Designing a minibinder against RimI

The binder covers a patch of Flavobacteriaceae ribosomal protein S18 acetylase RimI where helices, strands and loops meet, presenting hydrophobic side chains alongside charged groups and exposed backbone.

Target sequence: MLTIVPFETKYTQIFKDLNIEWITEYFKVEEKDRELLENSQAAIIDKGGFIFIGLWNNEPVGCFALIRKNKERYELGKMAVSKSYHGLQIGQKLLLHAIDFAKNKNWNTLELYSSSKLDAALHIYKKYGFTETPLEDNLDYLRSDIKMELKLKQYNNEYQ

Starting binder, 64 residues: RQVFTESMIESPGFTEAEKRRMRELRAQINRLQAAGVSEDDPEYARLASAFYDILEGAFDKQPQ

A model of the two together, with the target as the first chain:
Amino acid sequence: MLTIVPFETKYTQIFKDLNIEWITEYFKVEEKDRELLENSQAAIIDKGGFIFIGLWNNEPVGCFALIRKNKERYELGKMAVSKSYHGLQIGQKLLLHAIDFAKNKNWNTLELYSSSKLDAALHIYKKYGFTETPLEDNLDYLRSDIKMELKLKQYNNEYQ
Amino acid sequence: RQVFTESMIESPGFTEAEKRRMRELRAQINRLQAAGVSEDDPEYARLASAFYDILEGAFDKQPQ
């Protein structure tokens, strides 16, 4: 059974390890990765971001971060699931939690950066309503060639 | 018309057995299409669902 909990300092190493595993398997650790993973409190939490940990029967097996871009725009990133726990749809449950959290915070937009080589991930993001948008000129990661956004306020359909 | 693309199958995170199964499913879907079977047909839907189940299973293996 998966439980999703907010970050605590005891999860610092597992947040780093979960992400280093996929980065080194598929890509290379880039400077922005080191900034966020080696200084997650200062680089994410203290700057108004959030980190969540997925616990499977109380074992930390997955994570994601919501990195603040401004008051109403956050980047979803550092989403990872432990290799030993692949195939249990944990990644999709983490994604749903991130979307629900963002809606409850009344943010305007979730954005993410991905790779055209990751067709399963792109398929899932589209399934949950993300749409591709133009890349900026100054990317944080060389590996990223696709940007997607999810507009949150239209989903709420509330009159103001 | 290539709804189930080779790019999907060759994306990271699939075992060789999973890739082989996805190609088998795609081949079966292509045969139904060549025979004029509608995408609404229950057999087409079953095969497409099986393909997407494998594809979506790799989401845990394709982080960001």

All structures and binding effects here come from prediction, and none is an experimental result. Each candidate mutates the incumbent, the best design so far. Residues belong to the binder unless marked as the target's.

Q: Terminal Q64 hydrogen-bonds to the backbone of target L76, K78 and M79 and touches target Y125. What does Q64Y do?

A: It is predicted to improve binding and is kept. Tyrosine retains the backbone bonds to target K78 and M79, settles among target W22, F27, Y113, L118 and R143, and hydrogen-bonds to target S144. Its ring probably suits these aromatic surroundings better than an amide.

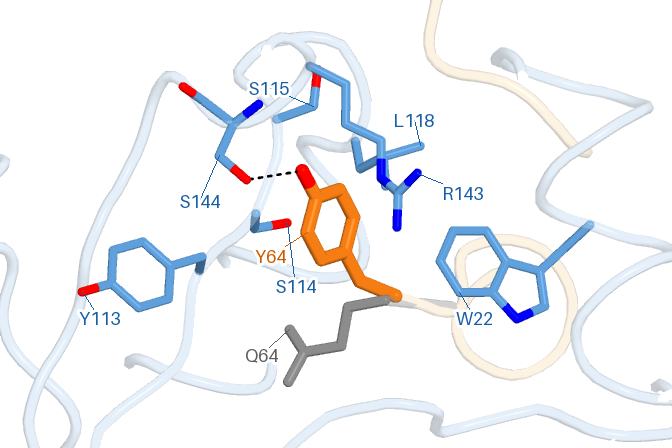
Q64Y near target W22, Y113 and S144, with the old side chain gray, the new one orange and target residues blue. Dashes in these pictures mark polar contacts in a single prediction; a bond that most other predictions lack is treated as absent in the text.

Q: In helix 3, F59 nestles among target M79, L95, A121, I124 and Y125, while Q62 bonds to the backbone of target A120 and A121. How does F59S/Q62N fare?

A: Predicted affinity is far lower, and no reliable bound structure emerges. Losing a buried ring and shortening the amide's reach could both contribute.

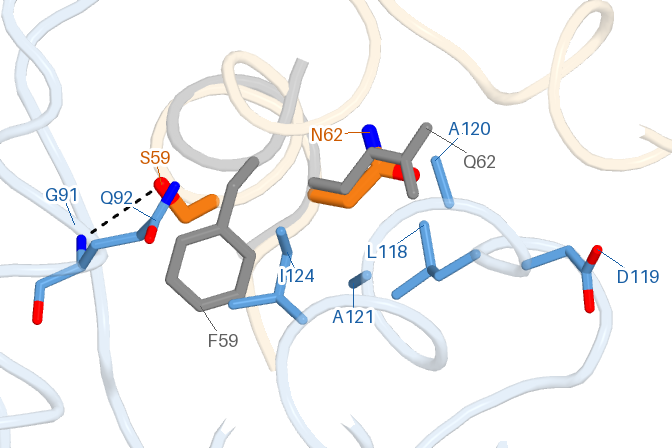
F59S/Q62N with target A120, A121 and I124.

Q: Y52, in helix 3, rests against target H123, and Y64 occupies its aromatic pocket. What about Y52S/Y64H?

A: The modelled interaction gets weaker. S52 hydrogen-bonds to target H123, while H64 turns toward target L76, L112 and Y125. Vacating the aromatic pocket is a plausible cost, though neither mutation is isolated.

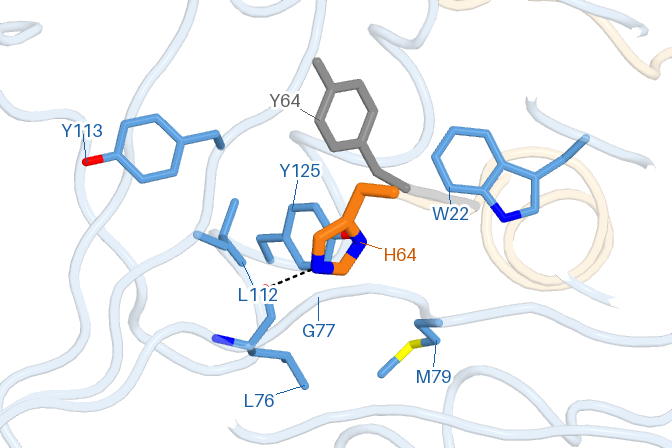
Y64H with target W22, L76, L112 and Y125.

Q: Loop residue P12 touches target Y26 and L118, and P63 in the tail touches target W22 and A80. What follows from P12Y/P63V?

A: This candidate is predicted to bind better and becomes the incumbent. Y12 adds packing and a backbone bond with target K117, and V63 lies against target M79 and A80. Replacing proline frees a backbone NH and relaxes the chain, which may help at either site.

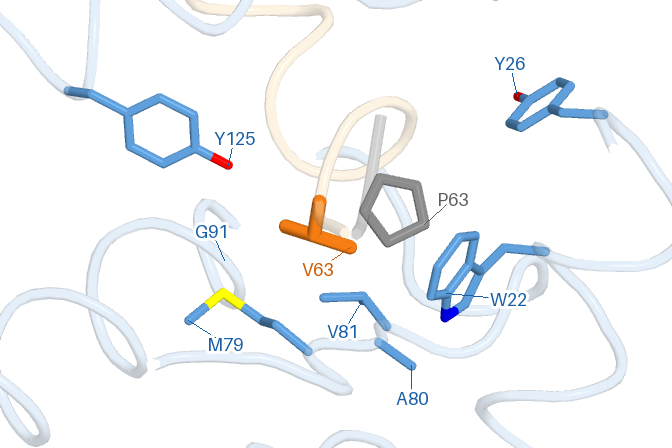
P63V with target W22, M79 and A80.

Q: Y52 still leans on target H123. What happens with Y52N alone?

A: Predicted affinity is about the same, so the incumbent stays. Asparagine also reaches target H123, suggesting that this contact needs no ring.

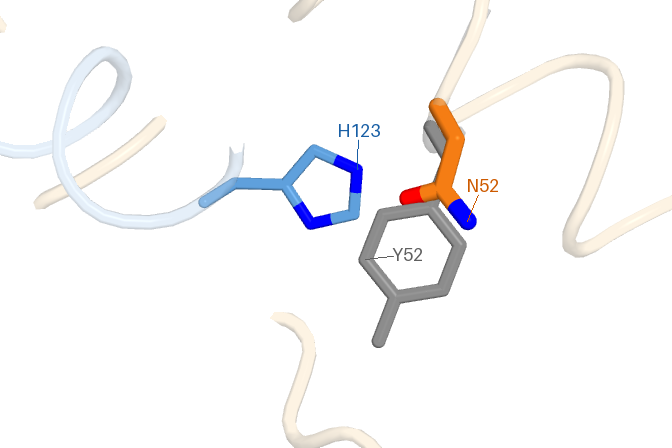
Y52N beside target H123.

Q: L55, in helix 3, contacts target A120 and H123, and Q62 bonds to the backbone of target A120 and A121. What does L55K/Q62A do?

A: It is predicted to impair binding severely. K55 forms a salt bridge with target D119, but S7 loses its bond to that aspartate, and A62 lacks glutamine's hydrogen bonds. The new charge pair apparently cannot cover the losses.

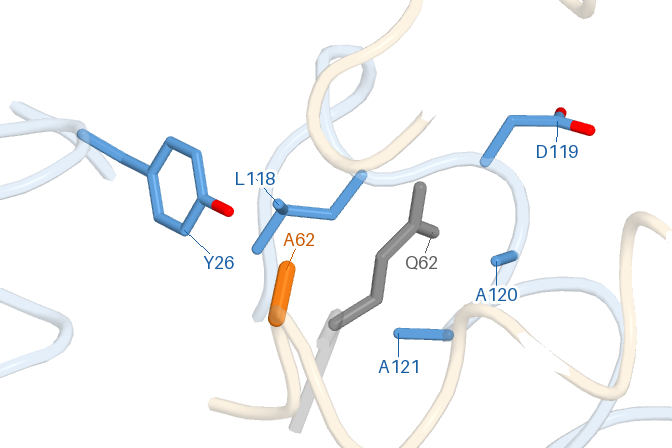
Q62A with target Y26, L118, A120 and A121.

Q: Loop residue F14 touches target A120, Y52 touches target H123, and L55 touches both. How does F14Y/Y52F/L55H compare?

A: The modelled interaction gets much weaker. Y14 only grazes target A120, F52 keeps its contact, and H55 reaches target D119, which loses its bond to S7. Added polarity around the target's small alanine may disturb the fit.

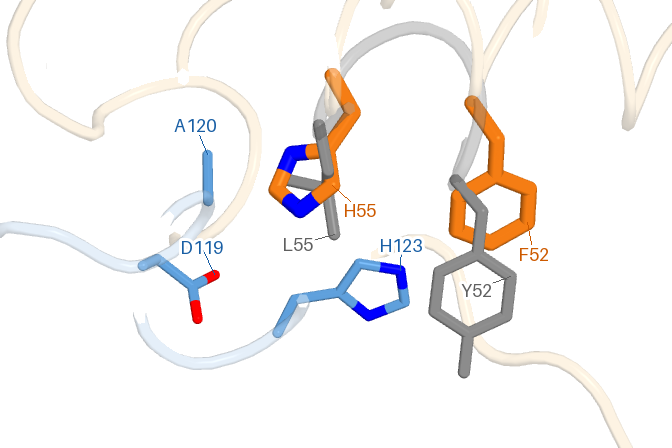
Y52F/L55H with target D119, A120 and H123.

Q: F14 meets target A120, E56 in helix 3 forms a salt bridge with target K127, and F59 fills its hydrophobic pocket. What comes of F14K/E56P/F59L?

A: The candidate is predicted to bind far worse and cannot be placed with confidence. Proline removes the charge and may distort the helix, while two aromatic rings also disappear, so the blame cannot be divided.

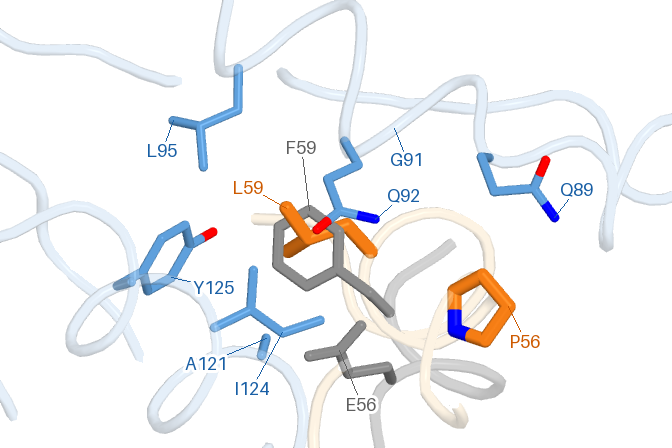
E56P/F59L with target Q92, L95, I124 and Y125.

Q: Y52 contacts target H123. Late in helix 3, K61 touches target H86 and bonds through its backbone to target Y26. What about Y52L/K61H?

A: Predicted binding is essentially unchanged, and neither mutation is kept. L52 still meets target H123, and H61 hydrogen-bonds to target H86 in place of target Y26, perhaps an even trade.

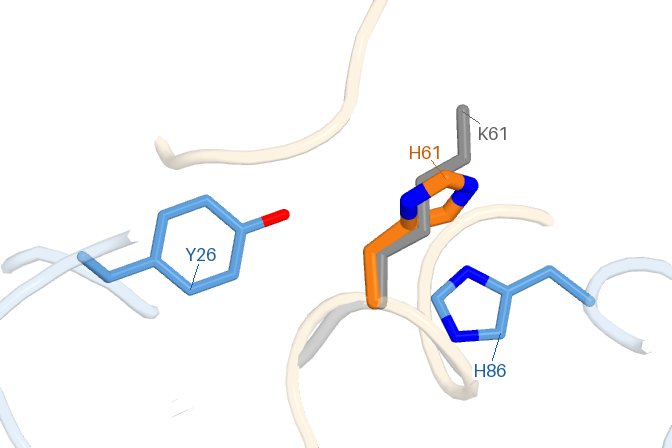
K61H with target Y26 and H86.

Q: M22 in helix 2 and S49 in helix 3 have no lasting target contact, while Y52 touches target H123. What does M22L/S49A/Y52N do?

A: Predicted affinity is higher, and all three carry forward. L22 and A49 remain off the interface, N52 keeps its contact, and S11 gains bonds to the backbone of target D119 and A120. Since Y52N alone is neutral, the other two may help by steadying the helices.

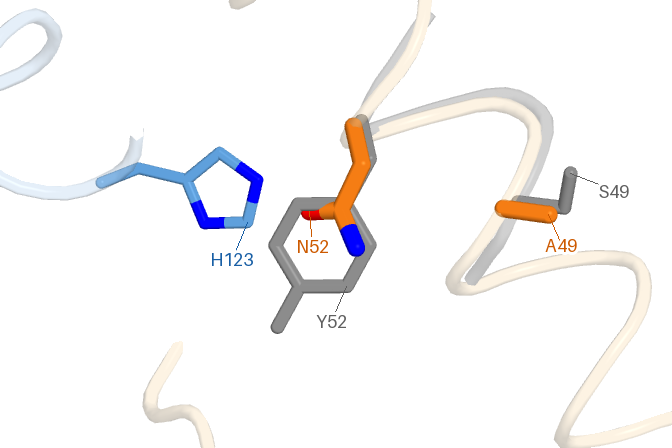
S49A/Y52N with target H123.

Q: F59 is surrounded by target G91, Q92, L95, A121, I124 and Y125. How does F59L fare alone?

A: The modelled interaction becomes far weaker. Leucine touches the same residues, but probably fills the space between them less completely than the broad, flat ring.

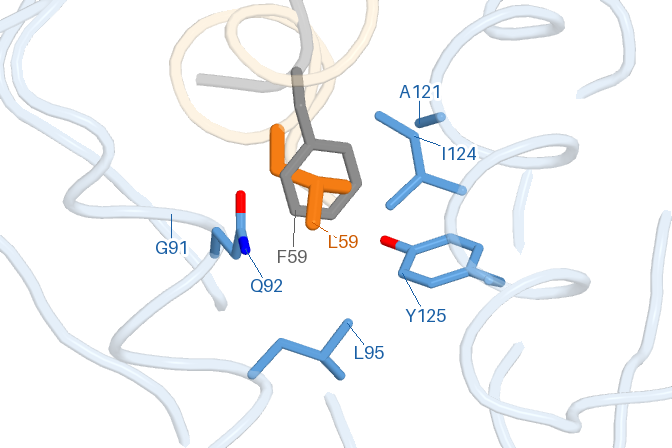
F59L with target G91, L95, I124 and Y125.

Q: M8 in helix 1 touches target A120, N52 touches target H123, and K61 touches target H86. What happens with M8I/N52H/K61M?

A: Binding is predicted to be much worse. I8 moves to target D119, H52 loses contact, and M61 reaches target G91, L95 and Y125. These normally surround F59, suggesting that the binder has slipped into a different position.

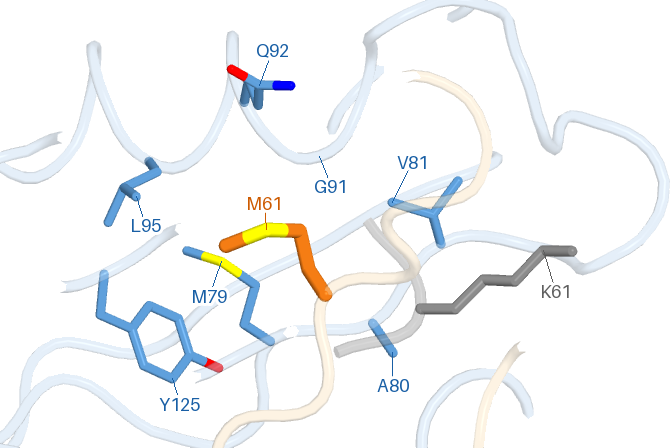
K61M with target M79, G91, L95 and Y125, the old binder overlaid on the new pose.

Q: F14 rests on target A120, and V63 on target M79 and A80. What is the effect of F14M/V63A?

A: The pair is predicted to impair binding. M14 hardly reaches target A120, and A63 loses target A80. Thinner hydrophobic packing at either site could explain it.

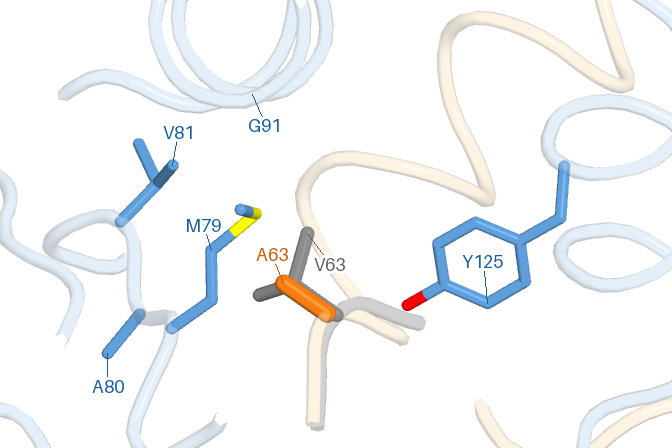
V63A with target M79 and A80.

Q: K61 lies against target H86, and Y64 combines aromatic packing with hydrogen bonds to target R143 and S144. What about K61F/Y64L?

A: Predicted affinity falls sharply, with no dependable pose to inspect. Leucine lacks tyrosine's ring and hydroxyl, a likely cost, although the bulky F61 may also interfere.

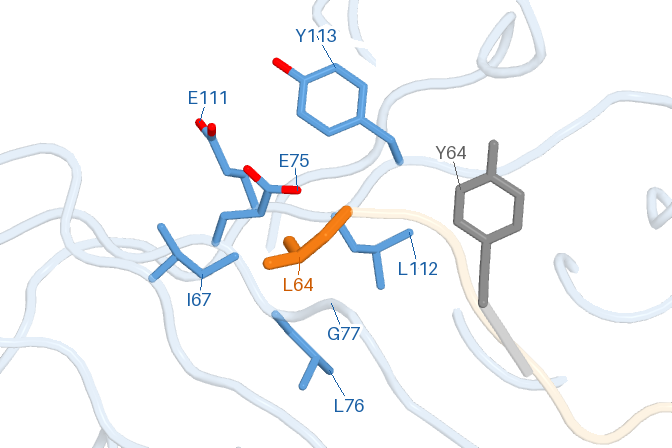
Y64L with target L76, L112 and Y113, the variant overlaid on the earlier design's pose.

Q: Neither A17 in helix 2 nor G57 in helix 3 holds a regular target contact. What does A17E/G57A do?

A: The modelled interaction gets stronger, making this the incumbent. E17 stays off the interface and A57 merely brushes target G87, so contacts do not explain the gain. Alanine favors a helix more than glycine does and may steady helix 3.

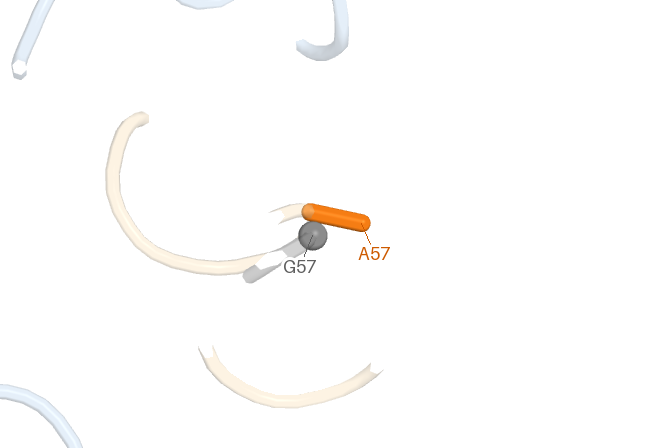
G57A, with no target residue close enough to draw.

Q: Q62 now sits against target L118 at the end of helix 3. How does Q62P compare?

A: It is predicted to bind far worse. P62 lies by target W22 and Y26 instead, and K61 loses its backbone bond to target Y26. Proline's constrained backbone probably redirects the tail.

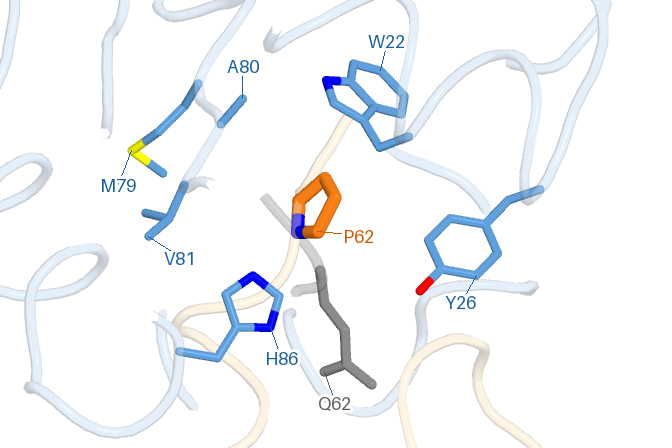
Q62P with target W22 and Y26, the old binder overlaid on the new pose.

Q: A57 skims target G87, and Y64 sits among target W22, F27 and Y113. What follows from A57S/Y64D?

A: Predicted affinity is much lower. S57 has no stable contact, and D64 keeps only target W22, losing even the backbone bonds. A short, charged side chain seems poorly matched to this pocket, despite nearby target R143.

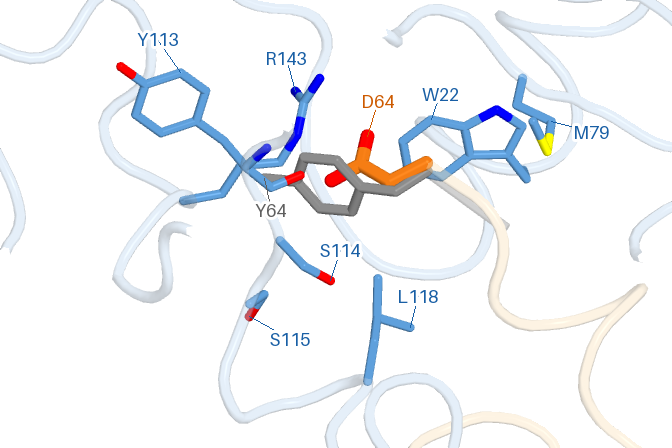
Y64D with target W22, Y113 and R143.

Q: F14 touches target A120, E56 pairs with target K127, and F59 sits in its pocket. How does F14Q/E56L/F59M fare?

A: The combination is predicted to impair binding greatly. Q14 loses contact, L56 gives up the salt bridge while touching target Q89 and Q92, and M59 keeps most of the ring's neighbors. Flexible methionine may fill the pocket poorly, but any of the three could contribute.

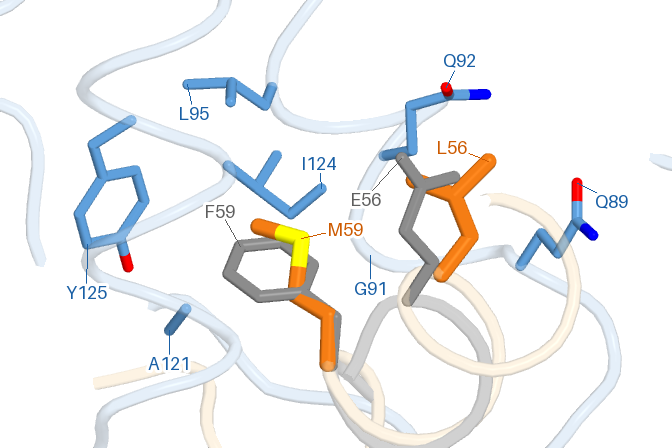
E56L/F59M with target Q89, Q92, L95 and I124.

The best design carries P12Y/A17E/M22L/S49A/Y52N/G57A/P63V/Q64Y and is predicted to bind far better than the start.

Final sequence: RQVFTESMIESYGFTEEEKRRLRELRAQINRLQAAGVSEDDPEYARLAAAFNDILEAAFDKQVY

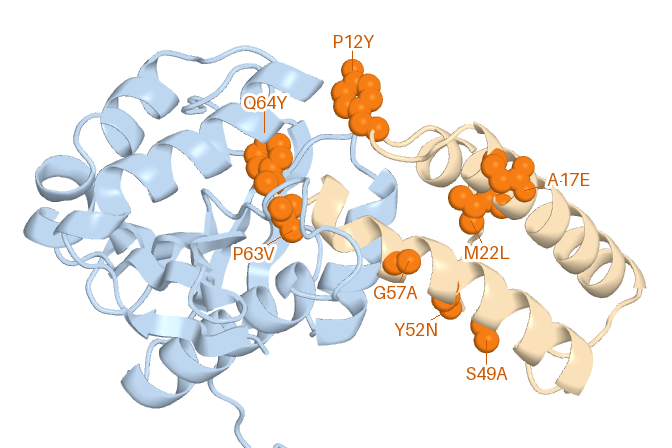
The final complex, with the target pale blue, the binder pale orange and side chains that differ from the start as orange spheres.

Against this target, the predictions favor two aromatic anchors: phenylalanine at binder position 59, among target L95, I124 and Y125, and tyrosine at 64, packing by target W22 and Y113 while bonding to target R143 and S144. Between them, D60, never mutated, bonds to the target backbone from G87 to G91. The favored supporting residues are Y12, F14, L55 and V63 for packing, E56 opposite target K127, and Q62 beside target L118, though most of that evidence comes from combined mutations.

Position 52 accepts several side chains, and helix-friendly residues away from the interface may help. The predictions argue against replacing either anchor with a smaller or non-aromatic residue, adding polarity at 14 or 55, and putting proline in helix 3.